Target sequence: MFRLALILAMLAQPAAAQSLASRFTGIWRGDGIETGGTRWAMTLFLRPDGAVVDYPDFPCSAYWTLGSESDGRLFATEHLVAGRTLCADDLRVMIRSDGRQGLLIEWTYPDGSVSAVAQLARQ

Starting binder sequence: DEEEKPMSLEEILIIGKEALEALDYYKKIKKSGKPSPETIEDLKKMIIRFFKGFFKNLKKYLKSQ

Predicted starting complex, target first:
């Protein structure tokens, strides 16, 4: 009895699957655009285990609690550190590749409506 | 005009942790020379704002006890 199927299953296992948070690690910059059309600058420093974000125009600062990954999307929650009277707190964040070398970000309110989107470039 | 929700000690400590981890990464990436000087400076400014946020919230928390 050969164990060819077991050997093939072991060989088919992905080598150390890389999380989206790991693949997206880096420094990113770009503009967000709110549903109402307001545009603002942002800087994102993303790590495999967390992120810090700056919005200098308000100004606001935040960290992200990274959550699940599904279908090429990384989900997170945004928590304001500073500027809570100027910026929304506890927004849901979705991060994905833009299909090239950039990131697309989407913020949503707890009711599911879109607050803003952004296109970021790796620095 | 300031009506911010007070932070729990747990939230404040998370901010401190994030600030320290960002600082550690800043030291590594600054040493690497890979990002532009402008990007390094902007990252530095972001980290400083994060620490200011941490200390402001910690100070407010301690006064509220």

The target was a DUF306 domain-containing protein from Paracoccaceae, and the binder a 65-residue minibinder with two helices. The site lay mostly on target strands, where I27, F45, V52, Y63 and V81 offered hydrophobic surface and R29, R47 and D54 offered charge, with R84 in a neighbouring loop. Nothing was tested at the bench, so all structures and binding effects here are computed. Each design was made from the best one so far, which I call the baseline.

The first design was I15V/R49W. Binder I15 in helix 1 had rested on target Y63 and V81, while R49 in helix 2 had formed a salt bridge with target D54. Predicted binding fell sharply, and the model could not place the binder reliably. A smaller hydrophobe and a lost charge pair could each have hurt, but the two were not separable here.

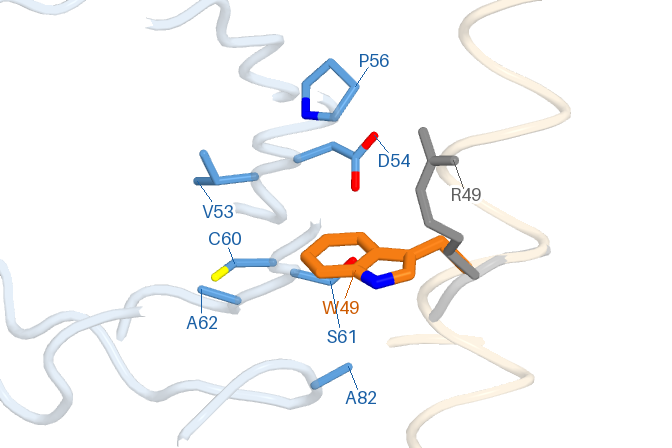
R49W laid onto the earlier pose near target D54, P56 and S61, with the old side chain gray, the new one orange and target residues blue. Throughout, dashed lines are the polar contacts of just the one model drawn; some don't hold up in repeat predictions, and the text doesn't count them.

D42A replaced a helix 2 aspartate that had paired with target R29. With it installed, the binder was predicted to be far inferior, and no dependable pose emerged. Alanine cannot balance an arginine's charge, so this lone substitution suggested that the salt bridge was an important anchor.

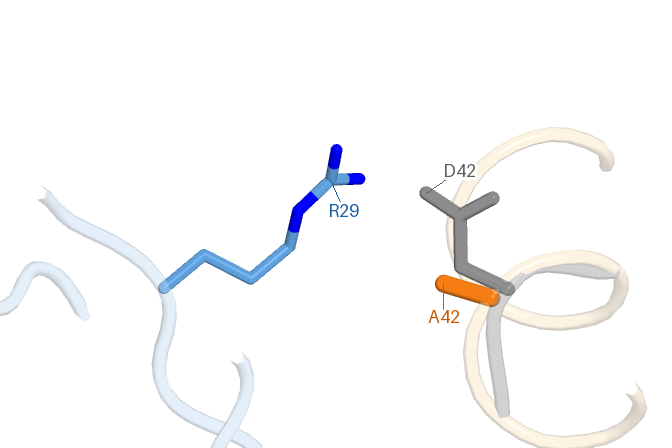
D42A laid onto the earlier pose beside target R29.

L20I/K31E changed two helix 1 residues with no persistent hold on the target. The variant's predicted affinity was about that of the baseline. Neither new side chain engaged the target, which probably explained the tolerance. Elsewhere, binder I29 picked up target F45 while T39 let go of target Q123. The starting sequence stayed.

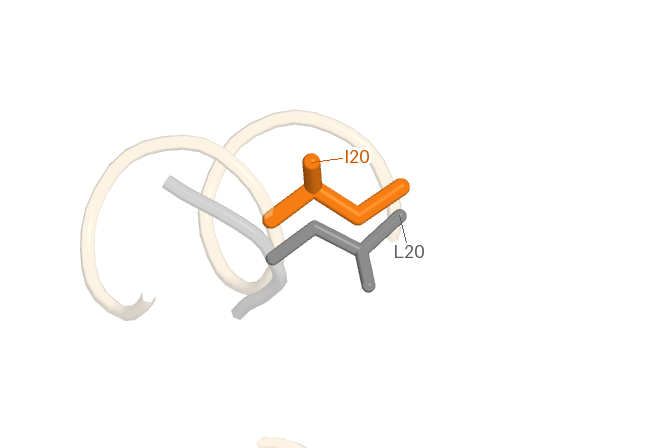
L20I, with no target residue close enough to draw.

I29G removed a helix 1 side chain that had only grazed target I27. In the model, this was an affinity-reducing change. Glycine made no lasting contact, and binder E4 lost its hydrogen bond to the backbone of target R84. So little direct contact was given up that glycine's tendency to loosen helices may have been the larger cost.

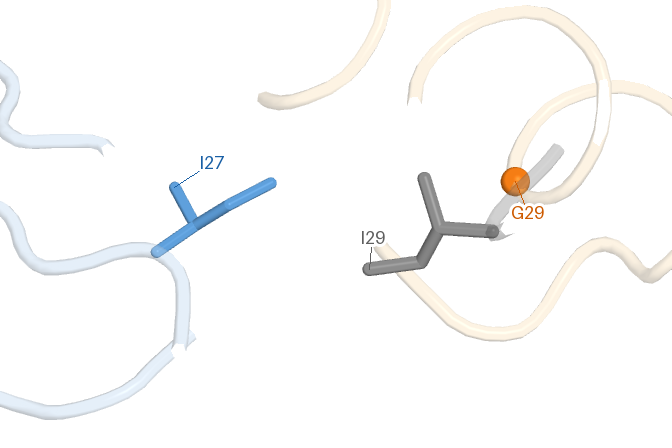
I29G beside target I27.

In E11F/N57R, binder E11 in helix 1 had been free of the target, while N57 in helix 2 had hydrogen-bonded to the backbone of target V81. Computed binding dropped steeply, leaving no trustworthy pose. Arginine might have spoiled that short-range bond or repelled target R84, but the bulky phenylalanine could equally have been responsible.

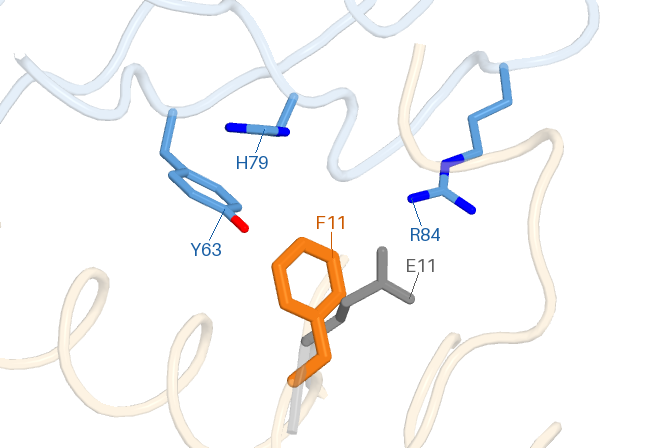
E11F laid onto the earlier pose near target Y63, H79 and R84.

K5E reversed a charge in the binder's N-terminal loop, where K5 had used its backbone to hydrogen-bond to target R84. The model made this an equivalent binder, and it was not kept. E5 merely brushed R84. An acid near an arginine looked attractive on paper, but no salt bridge formed.

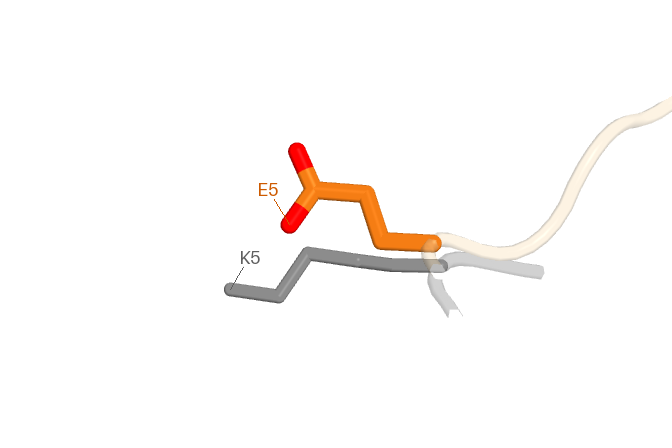
K5E, with no target residue within drawing range.

M7A/M46Q exchanged both binder methionines. M7 in the loop had leaned on target V81 and R84, and M46 in helix 2 had covered target T43, V52, V53 and D54. Affinity was predicted to match the baseline, which stayed. A7 lost touch with the target, but Q46 kept most of methionine's footprint and hydrogen-bonded to the backbone of target V52. That bond, plus a new one from binder N57 to target R84, may have offset the losses.

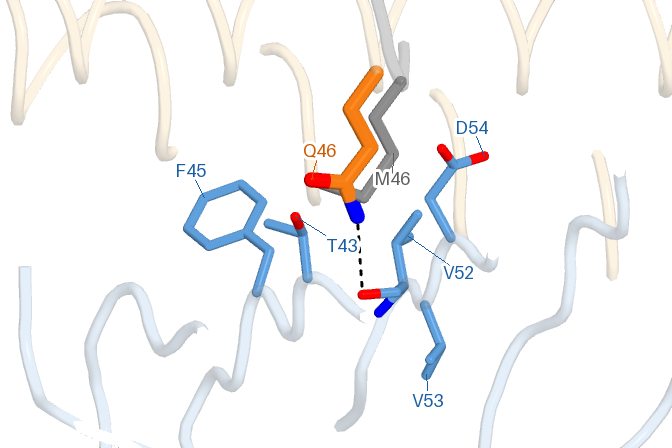
M46Q among target T43, F45, V52, V53 and D54.

E2Y altered a loop residue near the binder's N terminus that had no stable target contact. The substitution lowered computed affinity. Y2 only skimmed target T85, and the contacts did not explain the decline.

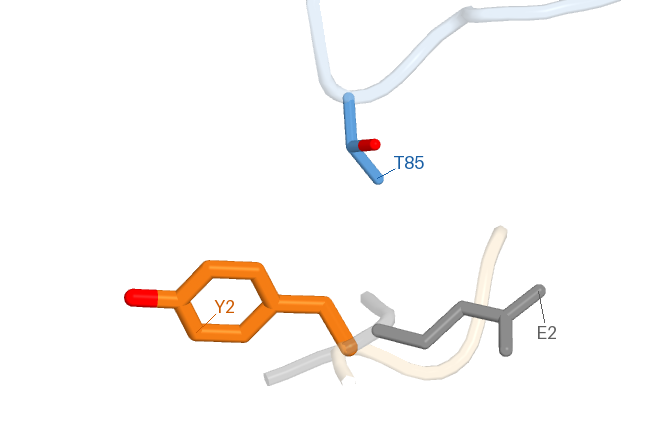
E2Y beside target T85.

E18P took out a helix 1 glutamate that had salt-bridged to target R47 and lain against target V52 and Y63. Predicted binding went down. P18 scarcely reached target F45 and V52, and binder I14 came off target Y63. Proline both removes the charge and interrupts a helix's backbone hydrogen bonding, so either could have contributed.

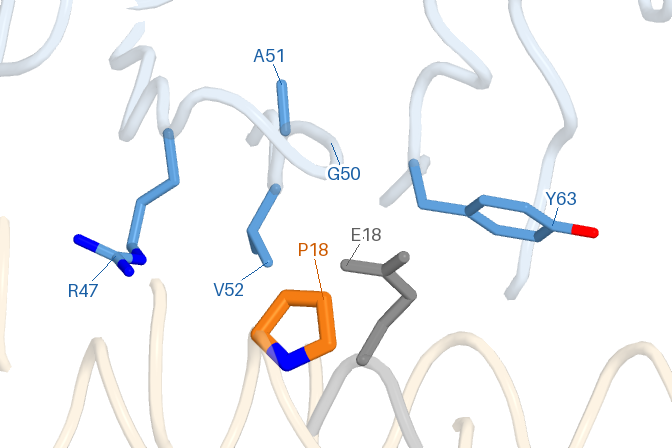
E18P near target R47, V52 and Y63.

F54Y added a hydroxyl to a helix 2 ring that had not consistently touched the target. The result was predicted to be a superior binder and became the baseline. Y54 itself made only glancing contact with target V81, but binder Y25 gained target T25 and M46 gained target F45, while T39 left target Q123. The benefit was plausibly indirect, through a small shift in how the helices sat.

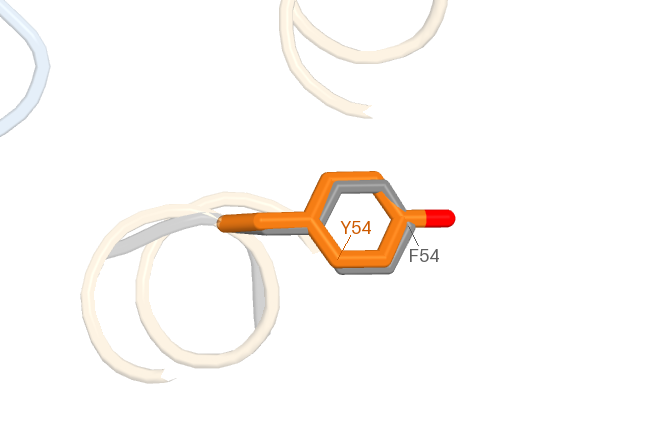
F54Y, with no target residue near enough to show.

I15W enlarged the helix 1 isoleucine that had sat on target Y63 and V81. Modelled affinity was much lower than the baseline's. W15 kept V81 but lost Y63, and the hydrogen bonds from binder E4 and N57 to the backbone of target R84 and V81, respectively, disappeared. The indole was probably too large for the space and displaced its neighbours.

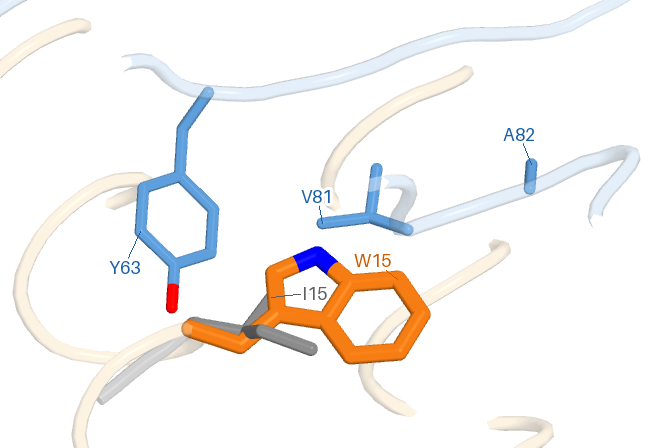
I15W against target Y63, V81 and A82.

K60I swapped a lysine late in helix 2 that had no regular partner on the target. The change was affinity-neutral in the prediction and was left behind. I60 found no partner either, so its hydrophobic surface apparently had nothing to bury against.

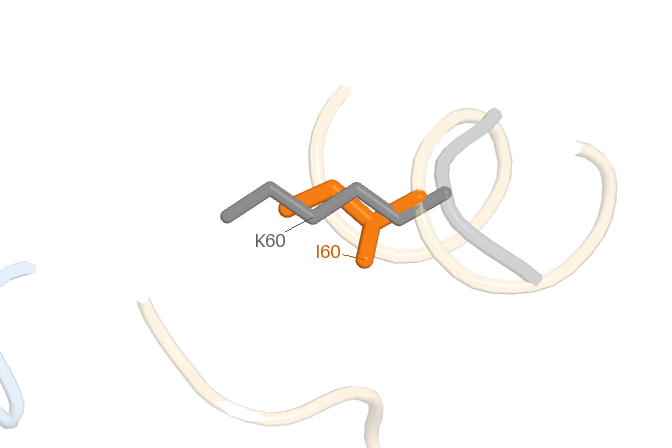
K60I, with no target residue close enough to appear.

Next came E4Q/Y26M. Binder E4 in the loop had by then been salt-bridged to target R84 and hydrogen-bonded to the backbone of target G83 and R84, while Y26 in helix 1 had just reached target F45. Binding was predicted to drop heavily. Q4 only grazed R84, M26 made no sustained contact, and binder N57 lost its bond to target V81. The missing charge pair and the loss of a ring that might have braced the helices were both possible causes.

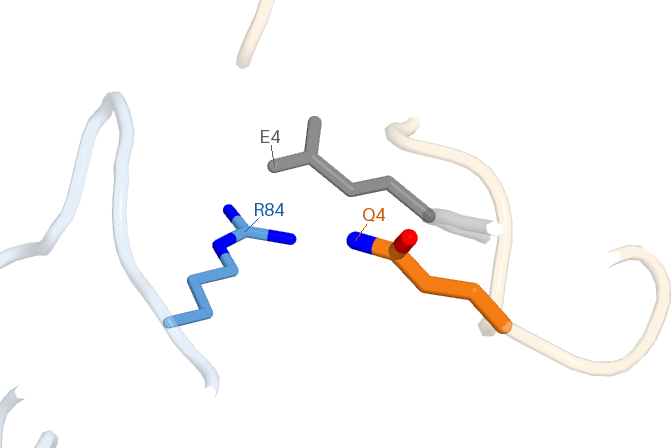
E4Q near target R84, with the old binder laid onto the new pose.

R49Y replaced the helix 2 arginine paired with target D54, this time as a lone substitution. The predicted binder was markedly inferior and had no reliable pose. Together with the earlier R49W pair, this suggested that an aromatic ring could not stand in for a long, positive side chain facing that aspartate.

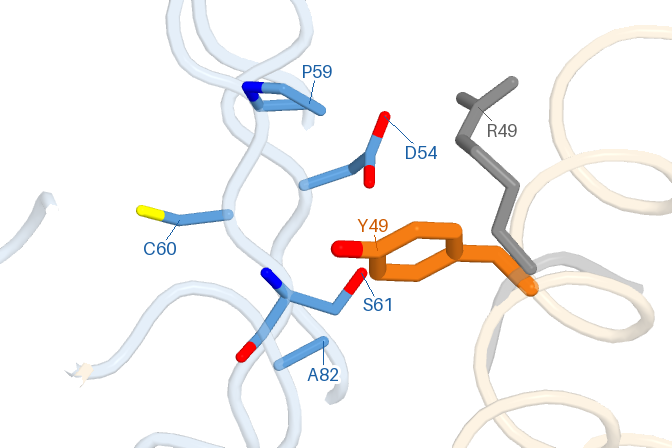
R49Y laid onto the earlier pose near target D54, P59 and S61.

E4L/I12L again removed the loop glutamate that had bonded to target G83 and R84, and changed a helix 1 isoleucine that stood clear of the target. Predicted affinity was higher, and both substitutions entered the baseline. Neither leucine held a consistent contact. Instead, binder E2 hydrogen-bonded to the backbone of target G83, and binder K17 formed a salt bridge with target D49, despite approaching the like-charged target R47.

Those rearrangements may have helped, though neither substitution could be credited alone. E4's salt bridge was evidently dispensable here, which cast more suspicion on Y26M in the earlier pair without settling the matter.

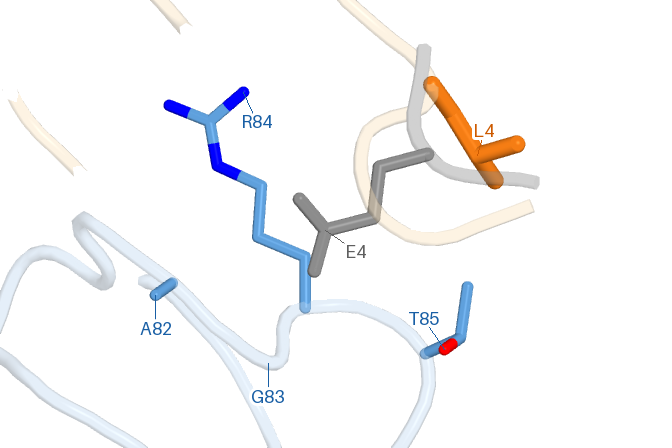
E4L near target G83, R84 and T85.

G53A put a methyl group on a helix 2 glycine that had lightly touched target V81 and A82. This reduced computed affinity. A53 settled against V81 and binder Y25 gained contacts with target T25, R47 and P48, but the E2 hydrogen bond and K17 salt bridge were lost. Alanine usually suits a helix better than glycine, yet here even a methyl may have nudged the binder out of position.

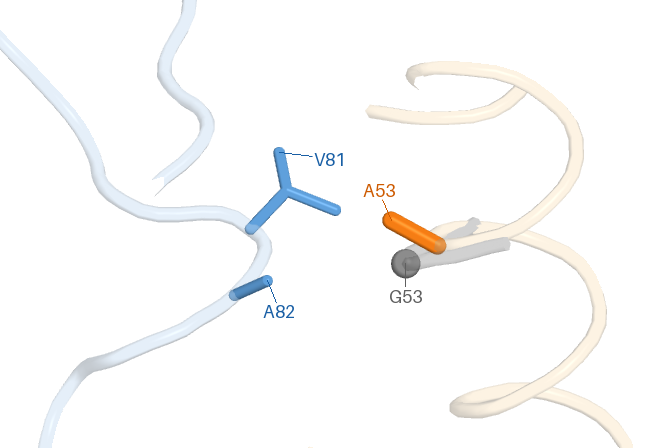
G53A facing target V81 and A82.

A22L lengthened a helix 1 side chain that had rested on target F45. Predicted binding went up, and the substitution was carried forward. L22 kept F45 and also reached target V52, probably filling hydrophobic space that alanine had left open. Binder T39 also gained target R29, while hydrogen bonds from binder E2 and K5 to the target were lost.

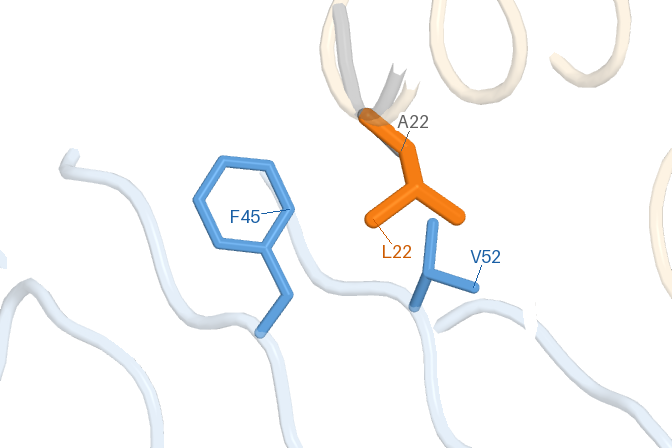
A22L against target F45 and V52.

G16Y placed a large ring at a helix 1 position with no lasting target contact. The binder was expected to perform about as well as the baseline, which was retained. Y16 did not engage the target either, so the added bulk presumably lay outside the interface.

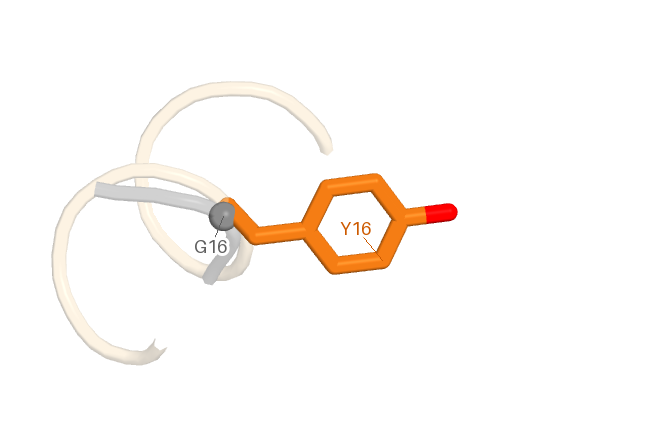
G16Y, with no target residue in drawing range.

F50H changed the helix 2 phenylalanine that had been seated on target V52, Y63 and V81. Modelled affinity was far lower, so the baseline stood. H50 retained V52 and V81 but lost Y63, and binder T39 slipped off target R29. A smaller, more polar ring was likely a poor match for this hydrophobic patch.

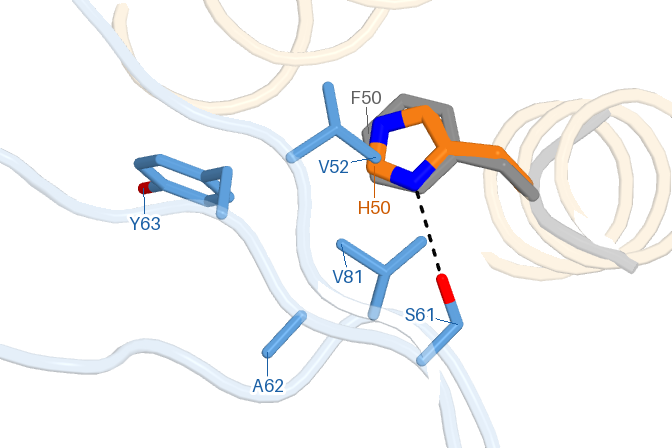
F50H among target V52, Y63 and V81.

The best design overall carried E4L/I12L/A22L/F54Y and was predicted to bind far better than the start, with a confidently modelled interface in which L4 now lay against target R84.

Final binder sequence: DEELKPMSLEELLIIGKEALELLDYYKKIKKSGKPSPETIEDLKKMIIRFFKGYFKNLKKYLKSQ

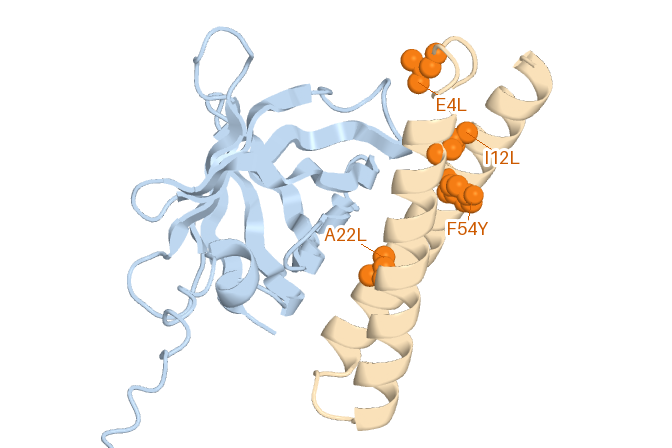
The final complex, with the target pale blue, the binder pale orange and side chains that differ from the start as orange spheres.

For this target, the predictions favored a closely fitted hydrophobic centre: isoleucine at binder position 15 on target Y63 and V81, leucine at 22 on target F45 and V52, and phenylalanine at 50 on target V52, Y63 and V81. Around it they favored complementary charges, with binder D42 facing target R29, R49 facing target D54, and E18 facing target R47. Binder position 46 took methionine or, alongside M7A, glutamine. Tyrosine was preferred at 54, apparently indirectly, and the leucines at 4 and 12 were supported only as a pair.

The predictions argued against neutralizing binder D42, putting aromatics at 49, crowding 15 or 53, making the ring at 50 polar, and introducing proline at 18 or glycine at 29. Tyrosine at 2 was also disfavored, for unclear reasons, while the substitutions tried at binder positions 5, 16, 20, 31 and 60 made little predicted difference.